# Substitutions in a minibinder directed at LolD

LolD is the ATP-binding protein of the bacterial lipoprotein-releasing system. The site considered here spans helices, loops and a strand, and combines hydrophobic patches with charged and polar side chains.

Target sequence: MTDVLLACTKLSKDYRDGDHQLRVLDNVEITINSGEMLAVVGTSGSGKSTLLHLLGGLDKPSAGTVHFQGKDILSWSANQLADWRNQQLGFVYQFHHLLPEFNALENVAMPLLIGGLSARQAEQKAAEILKLVGLSARALHLPSELSGGERQRVAIARALVTDPALVLADEPTGNLDDETAQGIYELMLSLNQRLGTAFLIVTHDQTLAARLHRSLRLQQGRLVAGESA

Starting 76-residue minibinder: MKKRSKLLKNILKKLVDVFAKENGEDVKDEIFDDDDEDNDKLVEKAQKILQKIAKKADNYYFFLYYFDSIFRRLRQ

Binder helix 1 lies mainly against target residues Leu99 to Gly116, while helix 4 reaches from target Leu58, past Phe91 and Tyr93, to Asp83 and Ile114. All structures, and all judgments of whether binding rises, falls or persists, are computed rather than measured. Each mutant is made from the running best and compared with it, and substitutions are carried forward only where stated.

## Phe62His and Ile70Trp

In binder helix 4, Phe62 rests against target Tyr93 and His97, and Ile70 against target Ile114. Changing them to histidine and tryptophan is predicted to hurt binding severely. No reliable bound structure emerges, so neither substitution can be singled out.

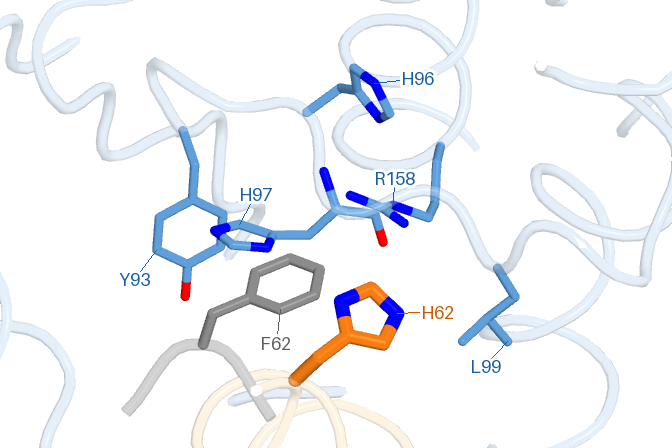
Phe62His near target Tyr93 and His97, with the old side chain gray, the new one orange and target residues blue. Throughout, dashed lines are the polar contacts of just the one model drawn; the text goes by what most predictions agree on, which may be fewer bonds.

## Ile70Leu

Binder Ile70, which touches target Ile114, becomes its isomer leucine. The model says this leaves the interface about as strong. Leu70 keeps the contact, suggesting that either shape fits, although binder Leu8 loses its own contact with that residue.

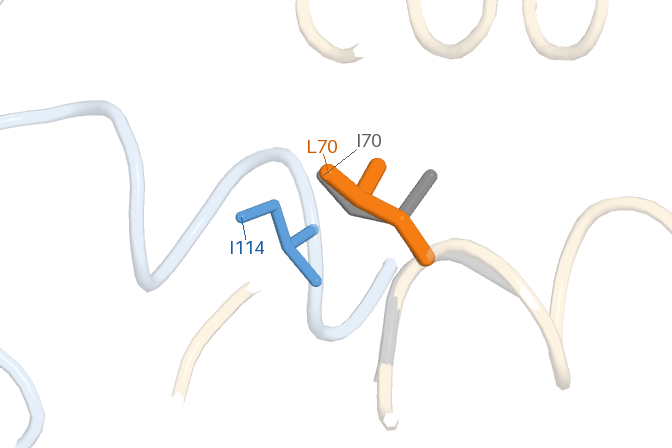
Ile70Leu beside target Ile114.

## Arg72Met

Methionine replaces Arg72 of binder helix 4, which lies against target Asn79. Carrying Arg72Met, the binder is improved in predicted binding and becomes the running best. Met72 touches both Asn79 and Asp83 of the target. The arginine made no salt bridge, so a flexible, uncharged chain may supply packing without the cost of partly burying a charge.

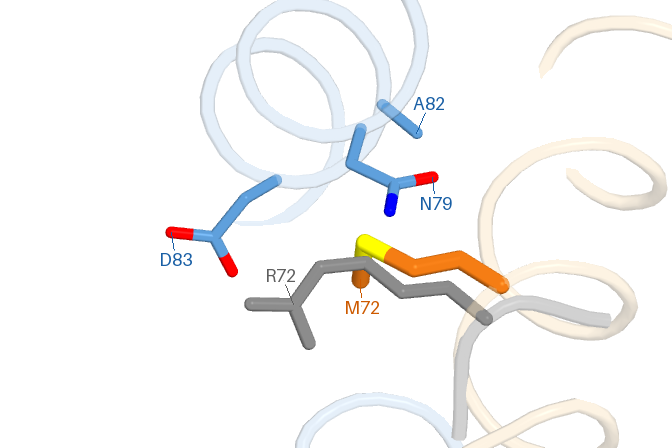
Arg72Met with target Asn79, Ala82 and Asp83.

## Asn10Leu and Leu64Arg

Binder Asn10, in helix 1, only grazes target Phe102, while Leu64, in helix 4, contacts target Leu58. Together the substitutions favor binding in the model, and both are carried forward. Leu10 finds no lasting partner. Arg64 retains the contact with target Leu58 and adds a hydrogen bond to its backbone, despite approaching the positive target Arg85. That bond may contribute, but neither substitution is tested alone.

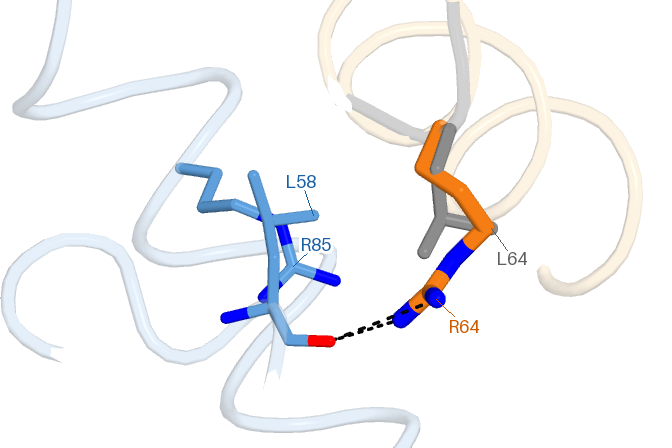
Leu64Arg with target Leu58 and Arg85.

## Arg73Tyr

Binder Arg73, in helix 4, forms a salt bridge with target Asp83, hydrogen-bonds to the backbone of target Ile114, and leans on that residue and Gly115. With tyrosine here, the predicted hold is neither tighter nor looser. Tyr73 preserves the packing and hydrogen-bonds to target Asp83, which may offset the lost salt bridge and backbone bond.

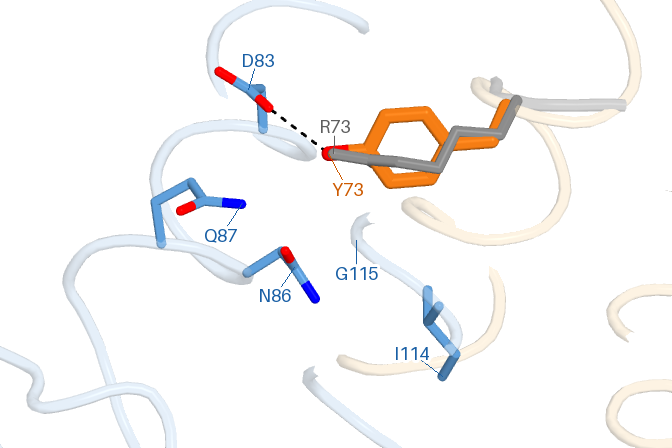
Arg73Tyr with target Asp83, Ile114 and Gly115.

## Phe62Ser and Tyr65Ile

Two rings are removed from binder helix 4: Phe62 touches target Phe91, Tyr93 and His97, and Tyr65 touches target Arg85, Leu89 and Phe91. With serine and isoleucine, predicted binding holds steady. Ser62 stays against target Tyr93 and hydrogen-bonds to His97, while Ile65 meets target Leu58 and Phe91. These interactions plausibly compensate for the missing aromatic surface.

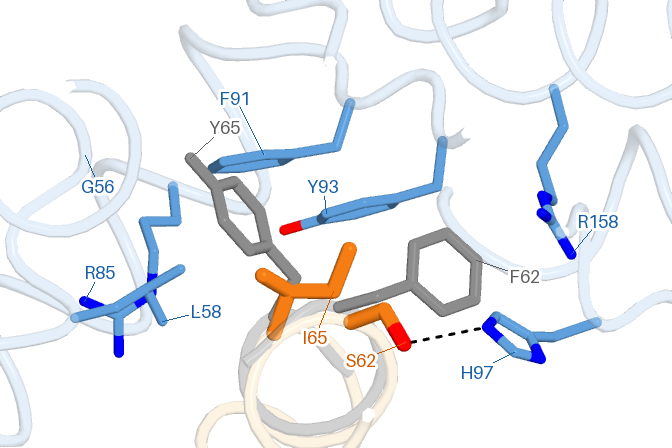
Phe62Ser and Tyr65Ile with target Leu58, Phe91, Tyr93 and His97.

## Tyr66Ile and Ile70Asp

In binder helix 4, Tyr66 contacts target Met110 and hydrogen-bonds to target Arg158, and Ile70 touches target Ile114. The double change is predicted to hurt binding greatly, and the binder cannot be placed with confidence. Likely causes are the lost hydroxyl and a carboxylate set against a hydrophobic patch, in unknown proportions.

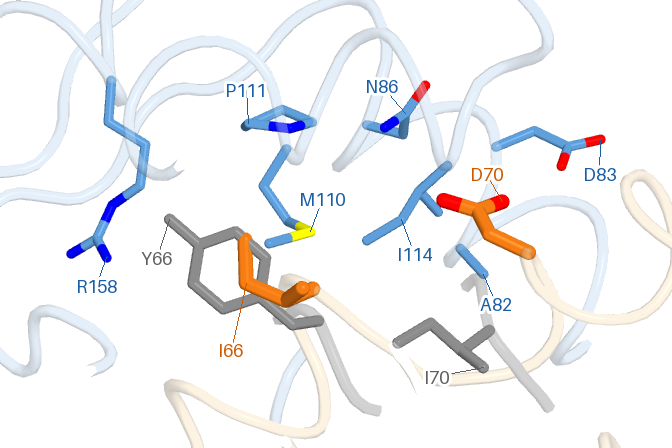
Tyr66Ile and Ile70Asp with target Met110, Ile114 and Arg158.

## Asn59Leu and Arg73Ser

Asn59, in a binder loop, touches target Tyr93 and hydrogen-bonds to target His97, while binder Arg73 bridges target Asp83 and Ile114. The model says these substitutions sharply weaken the interface, and it gives no dependable complex. Leucine's side chain cannot hydrogen-bond and serine is probably too short to replace arginine, so two polar attachments may be lost at once.

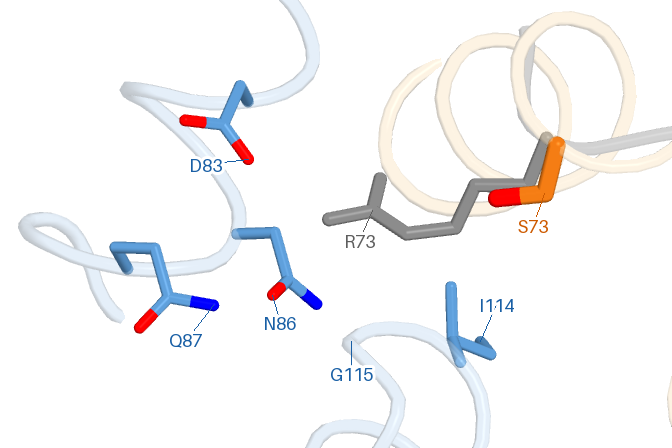
Arg73Ser with target Asp83, Ile114 and Gly115.

## Asn59Tyr and Arg73Glu

The same binder positions, partners of target His97 and Asp83, now receive tyrosine and glutamate. Carrying both, the binder is heavily impaired in predicted binding, and its placement is uncertain. Glu73 could repel target Asp83, and Tyr59 could crowd the loop, but their effects cannot be separated.

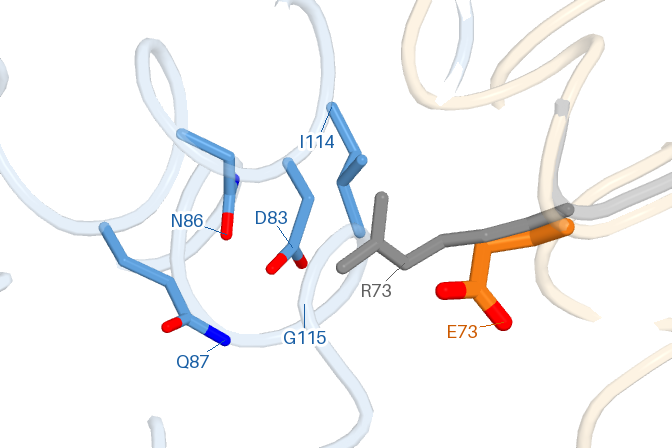
Arg73Glu with target Asp83, Asn86 and Ile114.

## Phe62Met

Methionine replaces the binder ring that contacts target Phe91, Tyr93 and His97. This substitution disfavors binding in the model. Met62 no longer reaches target Phe91, and binder Asn59 loses its contact with target Tyr93 and its hydrogen bond to His97. Since serine was tolerated alongside Tyr65Ile, the cost may lie in disturbing the loop as much as in removing the ring.

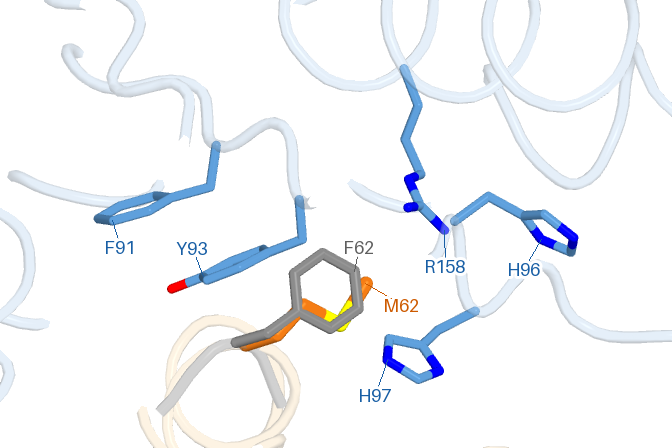
Phe62Met with target Phe91, Tyr93 and His97.

## Phe62Ile and Arg73His

This mutant alters binder Phe62, on the target's aromatic cluster, and binder Arg73, paired with target Asp83. The predicted hold on the target is looser. Ile62 loses target Phe91, and His73 retains only the backbone bond to target Ile114. Binder Asn59 again gives up its hydrogen bond, and any of these losses could contribute.

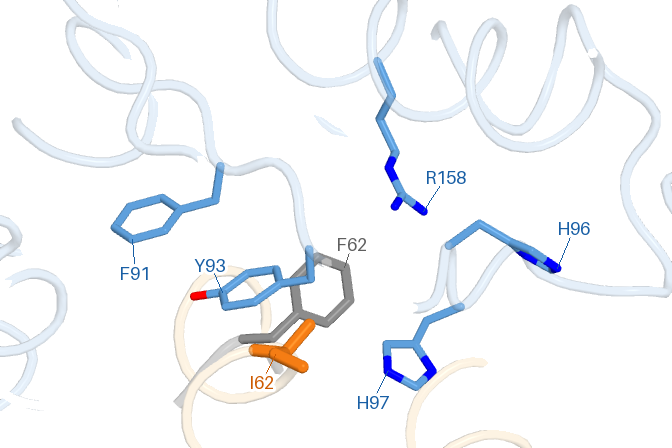
Phe62Ile with target Phe91, Tyr93 and His97.

## Met72Leu

Binder Met72 lies against target Asn79 and Asp83. With leucine in its place, computed binding holds steady. Leu72 touches the same pair, suggesting that nonpolar bulk matters here more than methionine's particular shape.

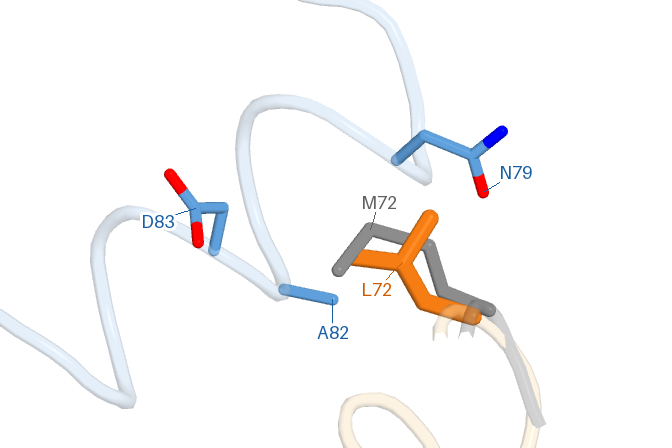
Met72Leu with target Asn79, Ala82 and Asp83.

## Glu22Arg and Tyr66Phe

Glu22 of binder helix 1 touches target His97, while binder Tyr66 engages target Met110 and Arg158. The paired change is predicted to hurt binding badly. Arg22 hydrogen-bonds to target His97 and the Leu98 backbone, and Phe66 contacts target Met110, Pro111, Ile114 and Arg158, so the new contacts do not explain the decline. It may instead reflect two lost hydrogen bonds, from binder Tyr66 to target Arg158 and from binder Asn59 to target His97.

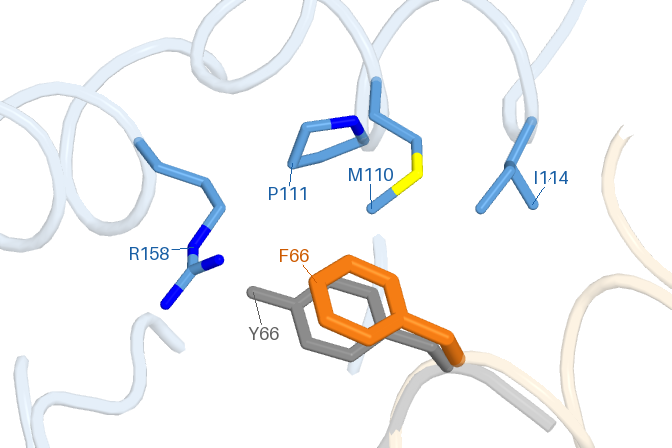
Tyr66Phe with target Met110, Pro111, Ile114 and Arg158.

## Arg64Leu and Tyr65Phe

Binder Arg64, bonded to the backbone of target Leu58, reverts to leucine, and Tyr65, against target Arg85, Leu89 and Phe91, loses its hydroxyl. The model says the interface keeps roughly its strength. Leu64 still touches target Leu58 without the bond, while Phe65 adds target Leu58 and Gly90. Wider packing and relief of charge repulsion may balance the loss.

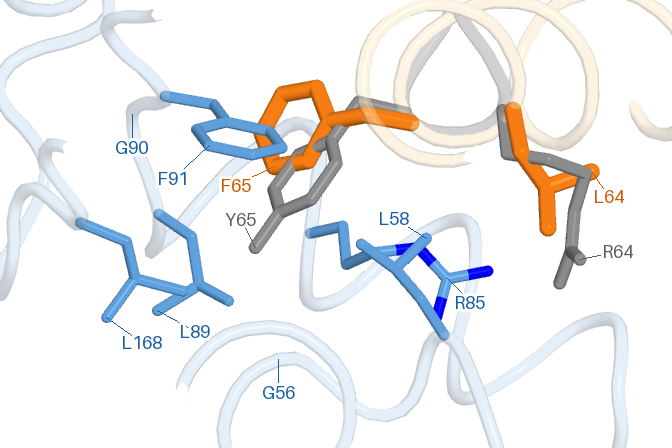
Arg64Leu and Tyr65Phe with target Leu58, Arg85, Gly90 and Phe91.

## Arg4Leu and Ile11Ala

In binder helix 1, Arg4 hydrogen-bonds to the target backbone at Leu113 and Ile114, and Ile11 sits among target Phe102, Met110, Leu113 and Ile114. Carrying leucine and alanine, the binder is greatly impaired in predicted binding, with no trustworthy bound arrangement. Alanine probably leaves a hydrophobic cavity, while leucine cannot reproduce arginine's side-chain hydrogen bonds.

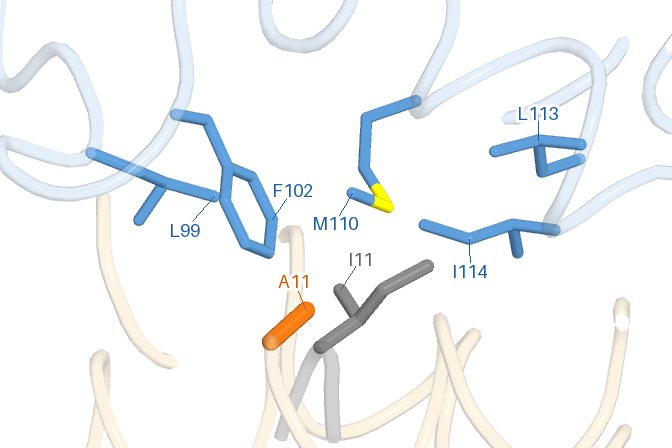
Ile11Ala with target Phe102, Met110, Leu113 and Ile114.

## Leu8Lys and Leu15Lys

On the same binder helix, Leu8 touches target Ile114, and Leu15 touches target Leu99 and Met110. Lysine at both positions strongly disfavors computed binding. No convincing complex forms in the model, presumably because burying two charges against nonpolar side chains is costly.

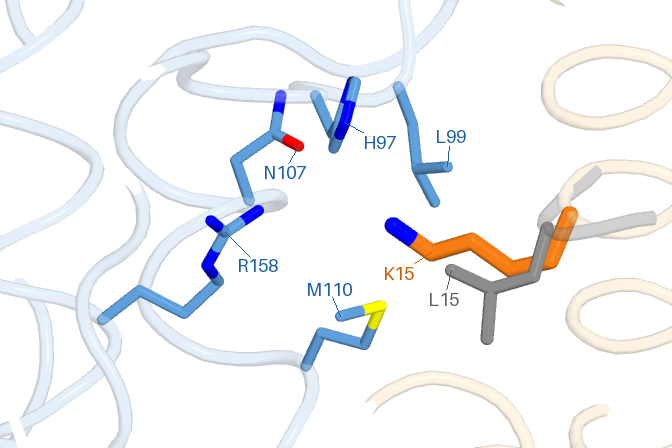
Leu15Lys, with the mutant laid onto the earlier design's pose, near target Leu99 and Met110.

## Val18Glu and Asp68Asn

Val18 of binder helix 1 contacts target His97 and Leu99, and Asp68 of helix 4 forms a salt bridge with target Arg85. After both substitutions, the predicted hold is far looser. Glu18 lies against target Leu99 and Pro100, while Asn68 merely brushes target Ala82 and Arg85. A charge on a nonpolar surface and a broken salt bridge are both plausible causes, and binder Asn59 also loses its hydrogen bond.

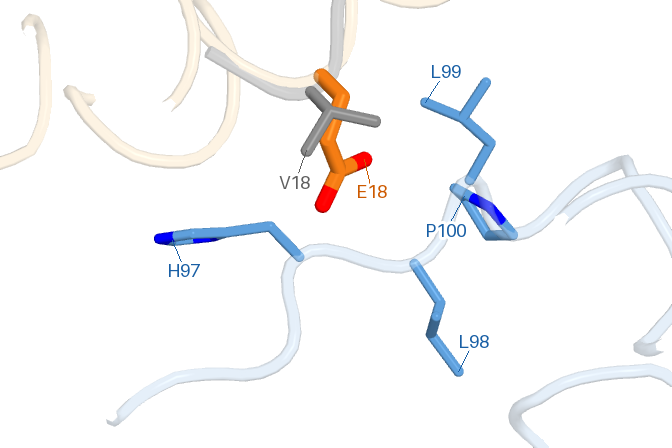
Val18Glu with target His97, Leu99 and Pro100.

## Arg4Tyr and Asn59Asp

Binder Arg4 bonds to the target backbone at Leu113 and Ile114, and binder Asn59 engages target Tyr93 and His97. With tyrosine and aspartate, predicted binding improves, and both are carried forward. Tyr4 keeps the bond to target Ile114 and rests on Gly116, while binder Asp59 preserves the asparagine's contacts. Binder Tyr65 and Tyr66 gain target Gly90 and Pro111, respectively. A ring may suit the exposed glycine backbone, and a carboxylate may bond more strongly to histidine, but neither effect is isolated.

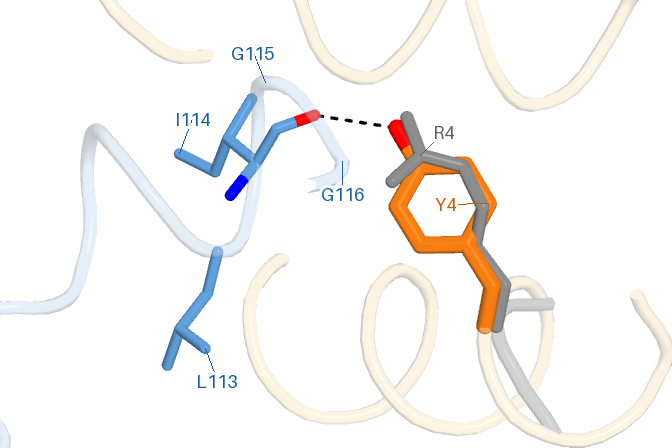
Arg4Tyr with target Leu113, Ile114, Gly115 and Gly116.

## The final design and what the site favors

The best design overall carries Arg4Tyr, Asn10Leu, Asn59Asp, Leu64Arg and Arg72Met. It is predicted to bind far better than the starting design, and its interface is modelled with confidence.

Final sequence: MKKYSKLLKLILKKLVDVFAKENGEDVKDEIFDDDDEDNDKLVEKAQKILQKIAKKADDYYFFRYYFDSIFMRLRQ

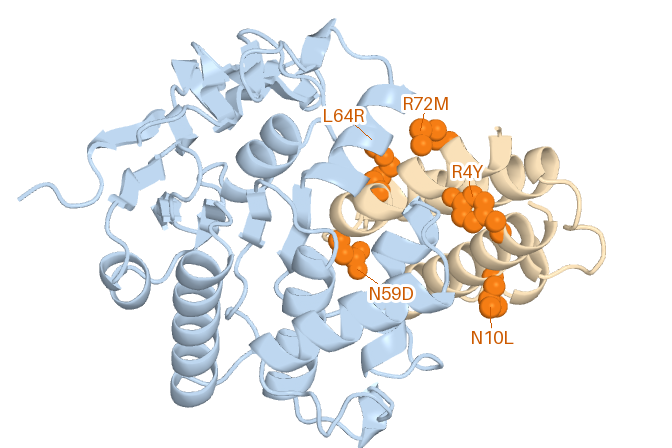
The final complex, with the target pale blue, the binder pale orange and side chains that differ from the start as orange spheres.

On binder helix 1, the predictions favor hydrophobic residues at 8, 11, 15 and 18, covering target Leu99, Phe102, Met110 and Ile114, and a residue at 4 that hydrogen-bonds to the target backbone. In the binder loop, they favor aspartate or asparagine at 59, bonded to target His97. Every mutant seen to lose that bond is predicted to bind less well.

On helix 4, they favor Phe62 against the target's aromatic cluster, Tyr66 bonded to target Arg158, and Asp68 paired with target Arg85. Binder position 70 suits isoleucine or leucine, 72 methionine or leucine, and 73 arginine or tyrosine, both of which reach target Asp83. Binder positions 64 and 65 appear more permissive, provided packing is retained.

The predictions argue against new charges on the hydrophobic face, methionine at 62, short or acidic residues at 73, and removal of the Tyr66 hydroxyl. Apart from methionine at 62, these cautions rest on paired substitutions and remain inferences about the individual positions.